Designing a minibinder against a Flavobacteriales sulfurtransferase

Our site is marked by a phenylalanine, whose ring lies on a helix amid other nonpolar side chains. It belongs to our target, a sulfurtransferase from Flavobacteriales, which we approach with a 91-residue minibinder. Every structure and binding effect here is computed rather than measured.

The target: MISKKISPNELTDLIHNKSDISIVDIRELYEIENDGKLDSSIHIPMGELVNKLGDIPPAEKIIFHCKSGNRSENILNFLMMNNLYQENYFTLEGGFSAIKKK

The starting binder: SAELARRGEELLESAERIDRTDYAPGEEEEPFYRNRERILRVRGLVKAEPDRERTLLARFKAFVLLVVLQEKVRDPAVLAEIAELMRFFAS

Co-folded model of the target and the binder:
């Protein structure tokens, strides 16, 4: 199984339209301090995620992102292999960097 | 399992040597130096606890450390070993 992806343009549209989504930033705190954070995102550092899946507000789409996309894709694959994946889990294609590209 | 744990320790030591070019001693990120200790704990938990459900968190912690390490390592042979260990801990 391959995790589902949302493009940066799709995410921007979902935010603008106030769609029913939860955005989970799995970066470390120092990355947020250095690069900033989406105002609408919830910060759960990657190492805490398995213990805090229940803290994520329910939504039609739950979108996990890191800086480049690599960490979030690996984490969702771990969830799939361990029966913790849900069909509404997505990753952000290209990560936070793809949103800040301009 | 003992062999894989030993390979994981060797791999982490190799990555620490390579990654030192990015950090001065004593200024490095706290998680990097503690990753080795966490991998050692996970090896102990995996060895002593055959029930995957009880080791899920331990496997996840090891997997997370390897994901972090994968982003810092450039040596293709070391990257191949990291990928193998990631598959081991994910399953």
């Amino acid at each position: 199984m391959i995790s589902k992806k949302i493009s940066p343009n799709e995410l921007t549209d979902l935010i603008h339209n106030k769609s029913d989504i939860s955005i989970v930033d799995i970066r470390e705190l120092y990355e947020i301090e250095n690069d900033g954070k989406l105002d609408s995102s919830i910060h759960i550092p990657m190492g805490e995620l398995v213990n805090k899946l229940g803290d994520i507000p329910p939504a039609e789409k739950i979108i996990f992102h890191c800086k480049s996309g690599n960490r979030s894709e690996n984490i969702l694959n771990f969830l799939m292999m361990n029966n913790l994946y849900q069909e509404n889990y997505f990753t952000l294609e290209g990560g936070f960097s793809a949103i800040k590209k301009k | 399992s003992a062999e894989l744990a030993r390979r994981g320790e060797e791999l982490l030591e190799s990555a620490e040597r390579i990654d030192r070019t990015d950090y001065a001693p004593g200024e490095e990120e706290e998680p990097f130096y503690r990753n080795r200790e966490r991998i050692l704990r996970v090896r102990g938990l995996v060895k002593a606890e055959p029930d995957r459900e009880r080791t899920l968190l331990a496997r996840f912690k090891a997997f997370v450390l390897l994901v972090v390490l994968q982003e810092k390592v450039r040596d293709p042979a070391v990257l191949a070993e990291i990928a193998e260990l990631m598959r081991f801990f994910a399953s």

That ring is target Phe78, which forms a hydrophobic patch with Met46, Gly47, Val50 and Ile75. The binder's third helix covers it with Leu56, Phe60, Phe63, Val64 and Val67. We compare each mutant with the current lead, initially this design.

1. We begin with E16R and L56H. Glu16, on helix 1, has no steady contact, while Leu56 rests against target Val50, Phe78 and Asn82. With both mutations, the binder is expected to bind far more tightly, and becomes the current lead. Arg16 forms a salt bridge with target Glu48, His56 only grazes Phe78, and helix 1 gains contacts as helix 3 loses some. Reversing a charge near an acidic residue plausibly helps, though this pair cannot tell us which mutation matters.

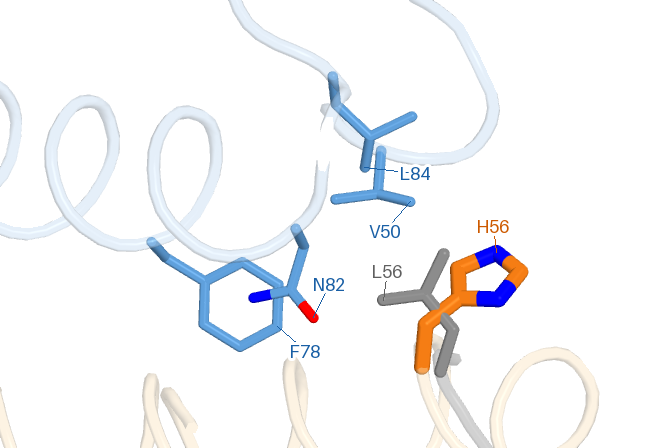
L56H, with the old side chain gray, the new one orange, and target Val50, Phe78, Asn82 and Leu84 blue. The close-ups each come from a single predicted structure, whose polar contacts are dashed; the description keeps to bonds found in a majority of the models.

2. Next comes D19S, on helix 1. Asp19 hydrogen-bonds to target Tyr30 and lies near target Glu31. For this variant, the predicted strength of binding grows, and we carry it forward. Ser19 bonds to Tyr30 too, adding a backbone hydrogen bond, and binder Glu71 regains a salt bridge with target Arg71. The likely benefit is relief from repulsion between two acids.

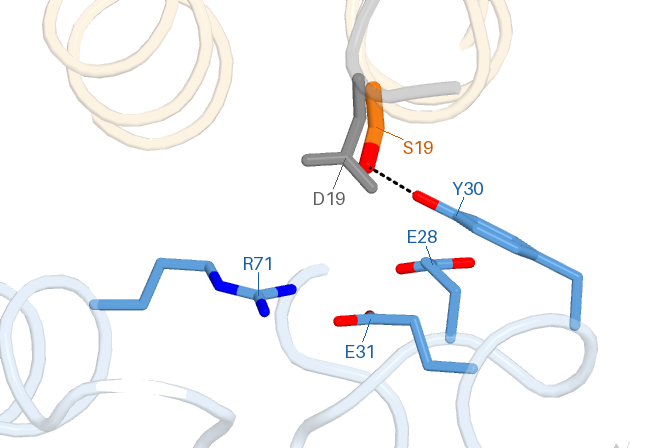
D19S beside target Tyr30 and Glu31.

3. Now consider F60L with F63N. Phe60 spans the whole hydrophobic patch, and Phe63 meets target Asn74, Ile75 and Phe78. Note that the pair is expected to weaken the complex greatly, so we leave it behind. No reliable binding arrangement emerges, presumably because too much nonpolar surface goes with the rings.

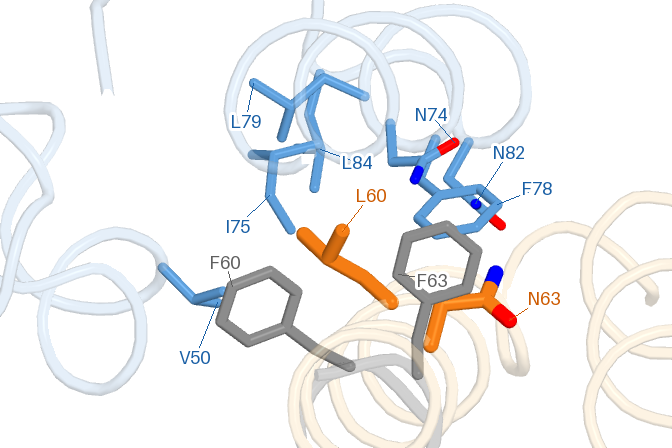
F60L and F63N with target Val50, Asn74, Ile75 and Phe78.

4. S19L replaces the serine bonded to target Tyr30. With S19L, the binder is expected to bind about as tightly, and serine stays. Leu19 keeps the backbone bond and leans on target Arg71, which loses its bridge to binder Glu71. Perhaps shedding the charge at position 19 matters more than having a hydroxyl.

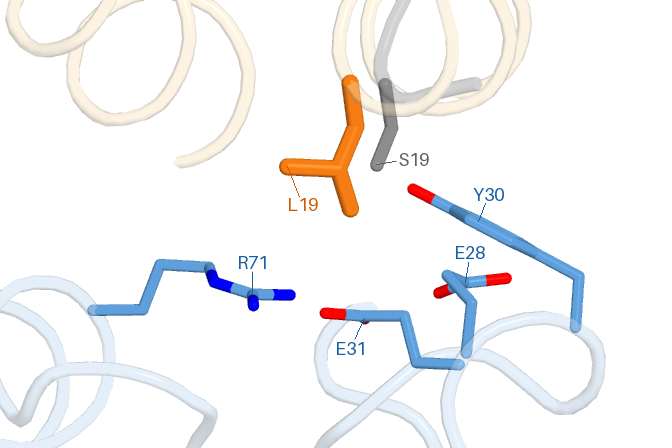
S19L near target Tyr30 and Arg71.

5. R52K changes a helix 3 arginine that brushes target Met81 and Asn82. Predicted binding persists at about the same strength, and the current lead stands. Lys52 finds no steady partner, suggesting those light contacts contribute little.

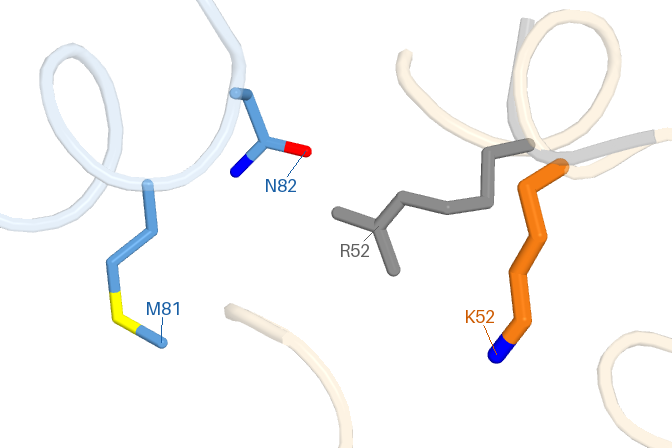
R52K beside target Met81 and Asn82.

6. F60K and F63V replace the two rings lying against target Ile75 and Phe78. These mutations are expected to weaken the complex severely, and we drop them. The mutant cannot be placed on the target with confidence. Burying a lysine is probably costly, though the smaller valine may share the blame.

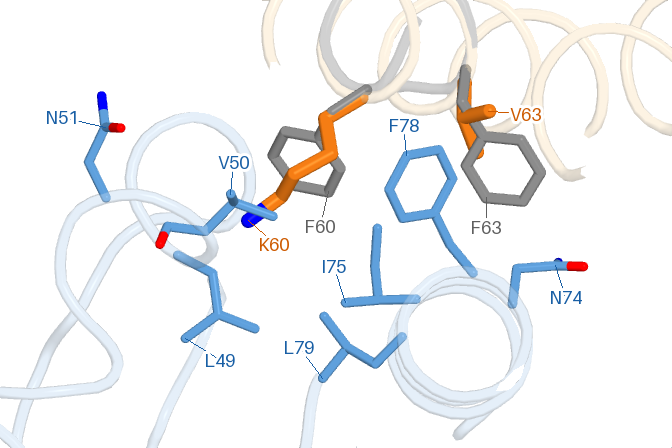
F60K and F63V, laid onto the earlier design's pose, with target Val50, Ile75 and Phe78.

7. On helix 4, F89S replaces a ring that only skims target Phe78. With this mutation, the binder is expected to hold about as tightly, so we keep the current lead. Serine skims the same residue, and the position appears peripheral.

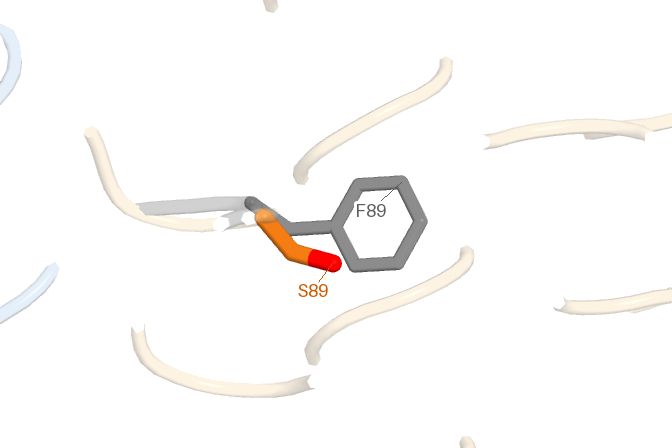
F89S, with no target residue close enough to draw.

8. F60N changes just the ring that reaches from target Met46 across to Phe78. For this variant, computed binding strength shrinks sharply, and Phe60 stays. Asn60 still meets target Val50 and Phe78 but loses Met46, Gly47 and Ile75. Here we have position 60 in isolation, and a short polar amide seems a poor cover for this patch.

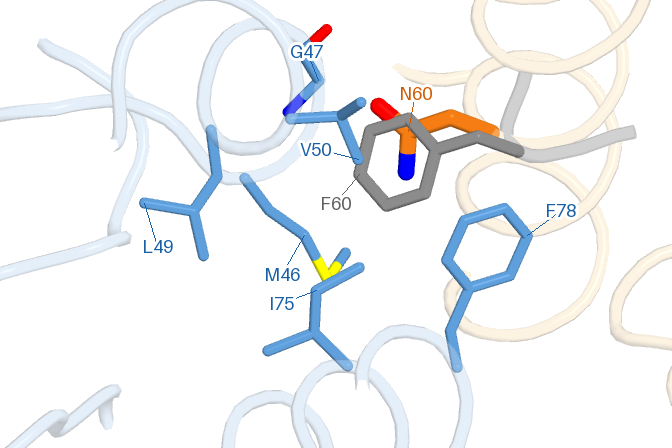
F60N facing target Met46, Gly47, Val50, Ile75 and Phe78.

9. Now take F60W with A90F. Phe60 covers the patch, and Ala90, on helix 4, makes a backbone hydrogen bond to target Asn82. Note that the pair is expected to weaken the complex greatly, and we discard it. Trp60 bonds to the backbone of target Gly47 and reaches Leu49 but loses Met46, while Phe90 adds contacts with target Asn77, Phe78 and Met81. Either larger ring might disturb the fit; the contacts alone do not explain the loss.

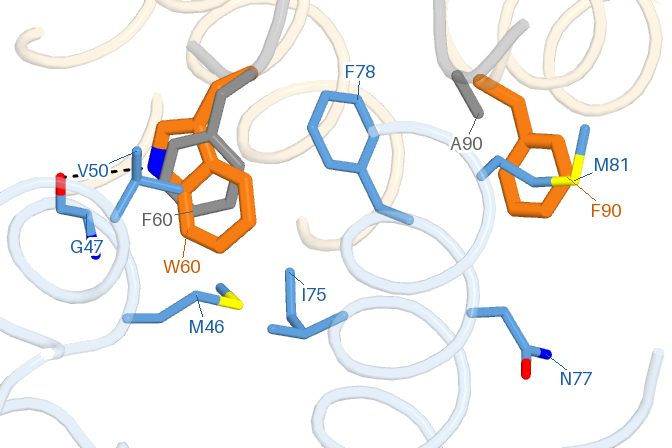
F60W and A90F with target Gly47, Val50, Phe78 and Met81.

10. E71G comes with M86K. Glu71, on helix 3, bonds to target Asn70 and pairs with Arg71, while Met86, on helix 4, grazes target Asn74. With both, the binder is expected to bind far less tightly, and neither is kept. Gly71 has no steady contact, Lys86 hydrogen-bonds to Asn74, and binder Phe63 leaves target Ile75. Lost polar contacts, a helix loosened by glycine, or the new charge could each contribute.

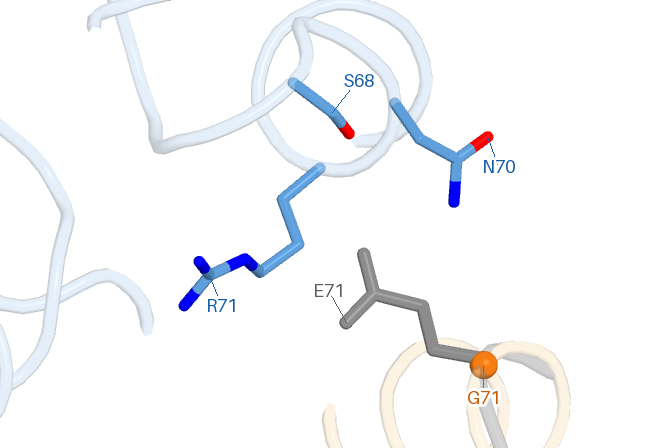
E71G beside target Ser68, Asn70 and Arg71.

11. F60L and F89L replace the ring on the patch and the ring skimming target Phe78. For this mutant, predicted binding strength falls steeply, so we move on without it. Leu89 still skims Phe78, but Leu60 misses target Met46 and Ile75. Since position 89 tolerates serine, leucine's shorter reach at 60 is the likelier cause.

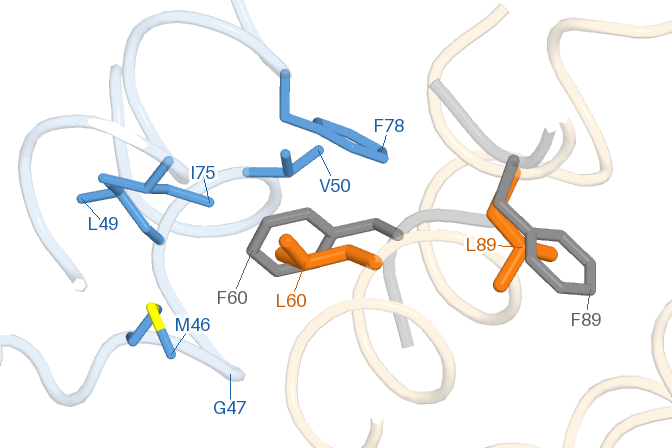
F60L and F89L with target Met46, Val50, Ile75 and Phe78.

12. H56L restores the starting residue where histidine lightly touches target Val50 and Phe78. H56L is expected to strengthen the complex, and this mutant becomes the current lead. Leu56 nestles against target Phe78, Asn82 and Leu84, probably suiting this largely nonpolar edge better. That points to E16R as the source of our first gain.

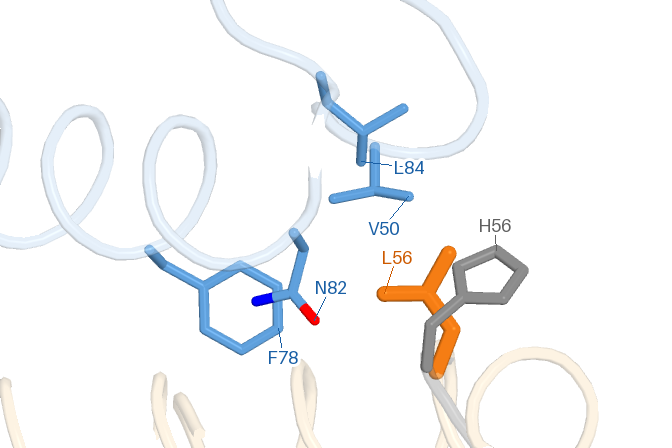
H56L among target Val50, Phe78, Asn82 and Leu84.

13. R7L and S19L both sit on helix 1, where Arg7 has no steady contact and Ser19 bonds to target Tyr30. With these, the binder is expected to bind about as tightly, and we adopt neither. Leu7 finds no partner, while Leu19 lies against target Tyr30 and Arg71, perhaps offsetting the salt bridge that binder Glu71 again loses.

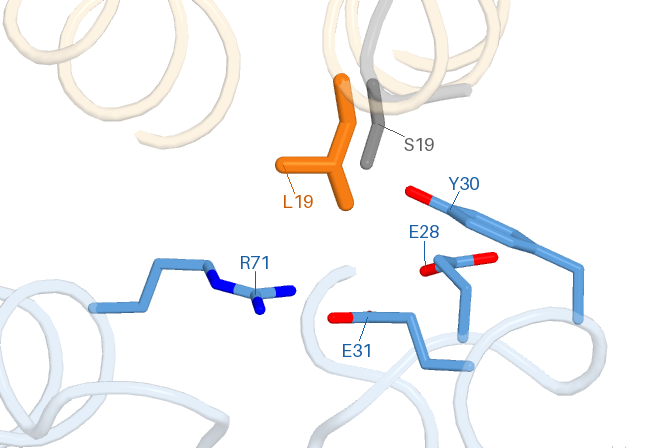
S19L with target Glu28, Tyr30, Glu31 and Arg71.

14. P31V changes a helix 2 proline with no lasting target contact. For this variant, modelled binding strength holds roughly steady, and proline stays. Valine makes no lasting contact either, which probably explains the result.

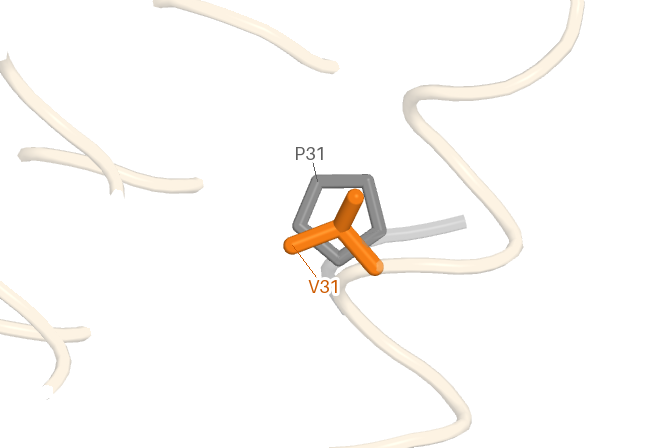
P31V, with no target residue near enough to show.

15. Back on helix 3, V64M replaces a valine resting on target Met46 and Gly47. Note that V64M is expected to weaken the complex, so we keep valine. Met64 trades Gly47 for target Ile75, which loses its contact with binder Phe63. The longer side chain may be crowding its neighbour.

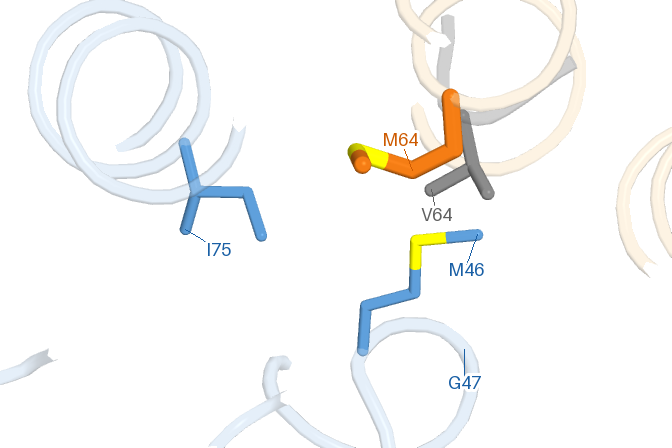
V64M facing target Met46, Gly47 and Ile75.

16. A90V alters the alanine that touches target Met81 and bonds to Asn82. With valine, the binder is expected to bind about as tightly, and the current lead remains. Val90 adds contacts with target Asn77 and Phe78, while binder Arg52 loses a hydrogen bond to Asn82, so the effects may cancel.

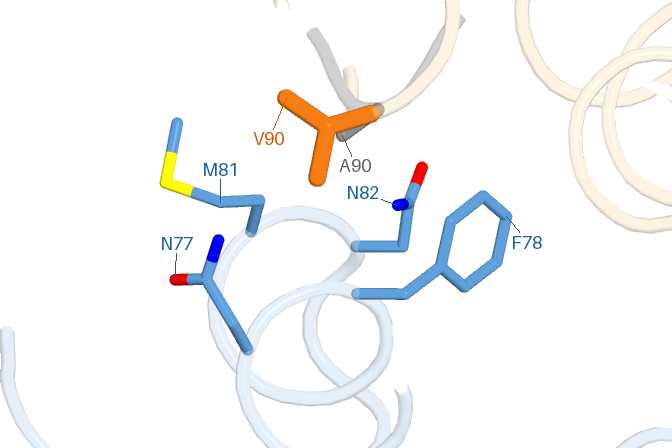
A90V beside target Asn77, Phe78, Met81 and Asn82.

17. R20S shortens a helix 1 residue lying against target Tyr30. Predicted binding persists much as before, and we retain arginine. Serine still reaches Tyr30, so neither length nor charge seems essential here.

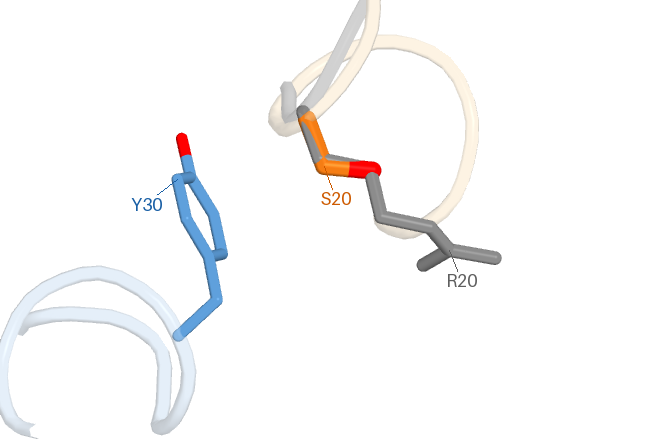
R20S next to target Tyr30.

18. R16I replaces an arginine that, in the current lead, only brushes target Glu28 and Glu48. R16I is expected to leave the complex essentially unchanged, and is not kept. Ile16 grazes Glu28, and binder Ser19 loses one bond to target Tyr30. Our first gain may therefore owe more to removing glutamate than to making a salt bridge.

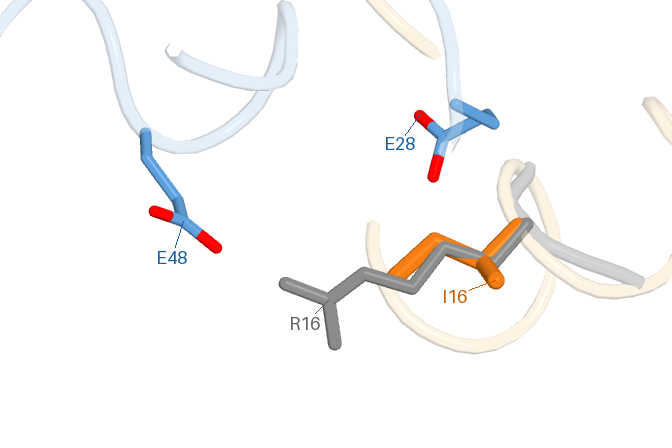
R16I near target Glu28 and Glu48.

Our best design overall is mutant 12, which differs from the start only by E16R and D19S. Its interface is confidently modelled, and it is predicted to bind far more tightly than the starting binder.

Its sequence: SAELARRGEELLESARRISRTDYAPGEEEEPFYRNRERILRVRGLVKAEPDRERTLLARFKAFVLLVVLQEKVRDPAVLAEIAELMRFFAS

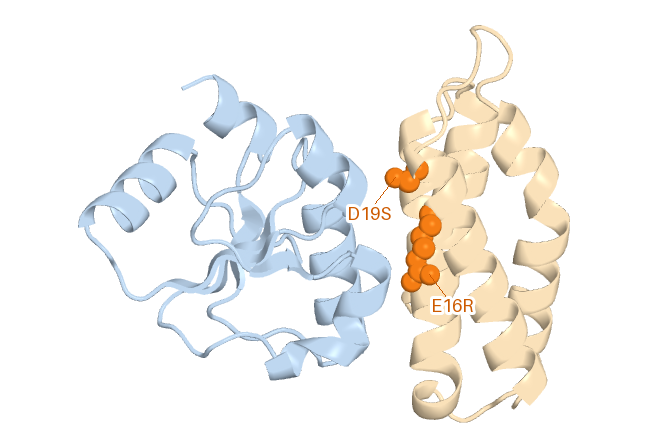
The final complex, with the target pale blue, the binder pale orange, and side chains that differ from the start as orange spheres.

So what does this target want? The predictions favor a closely fitted nonpolar helix across the patch around its Phe78. On the binder, that means phenylalanine at 60, leucine over histidine at 56, and compact valine over methionine at 64. Binder Phe63 and Glu71 also look worth keeping, although neither is changed alone.

Near the target's Glu28, Glu31 and Glu48, the predictions favor a first helix without acids at 16 and 19: arginine or isoleucine serves at the former, serine or leucine at the latter. Binder positions 7, 20, 31, 52 and 89 appear forgiving, and extra bulk at 90 shows no predicted benefit. Above all, the predictions argue against facing those glutamates with negative charge, and against giving up the binder's Phe60.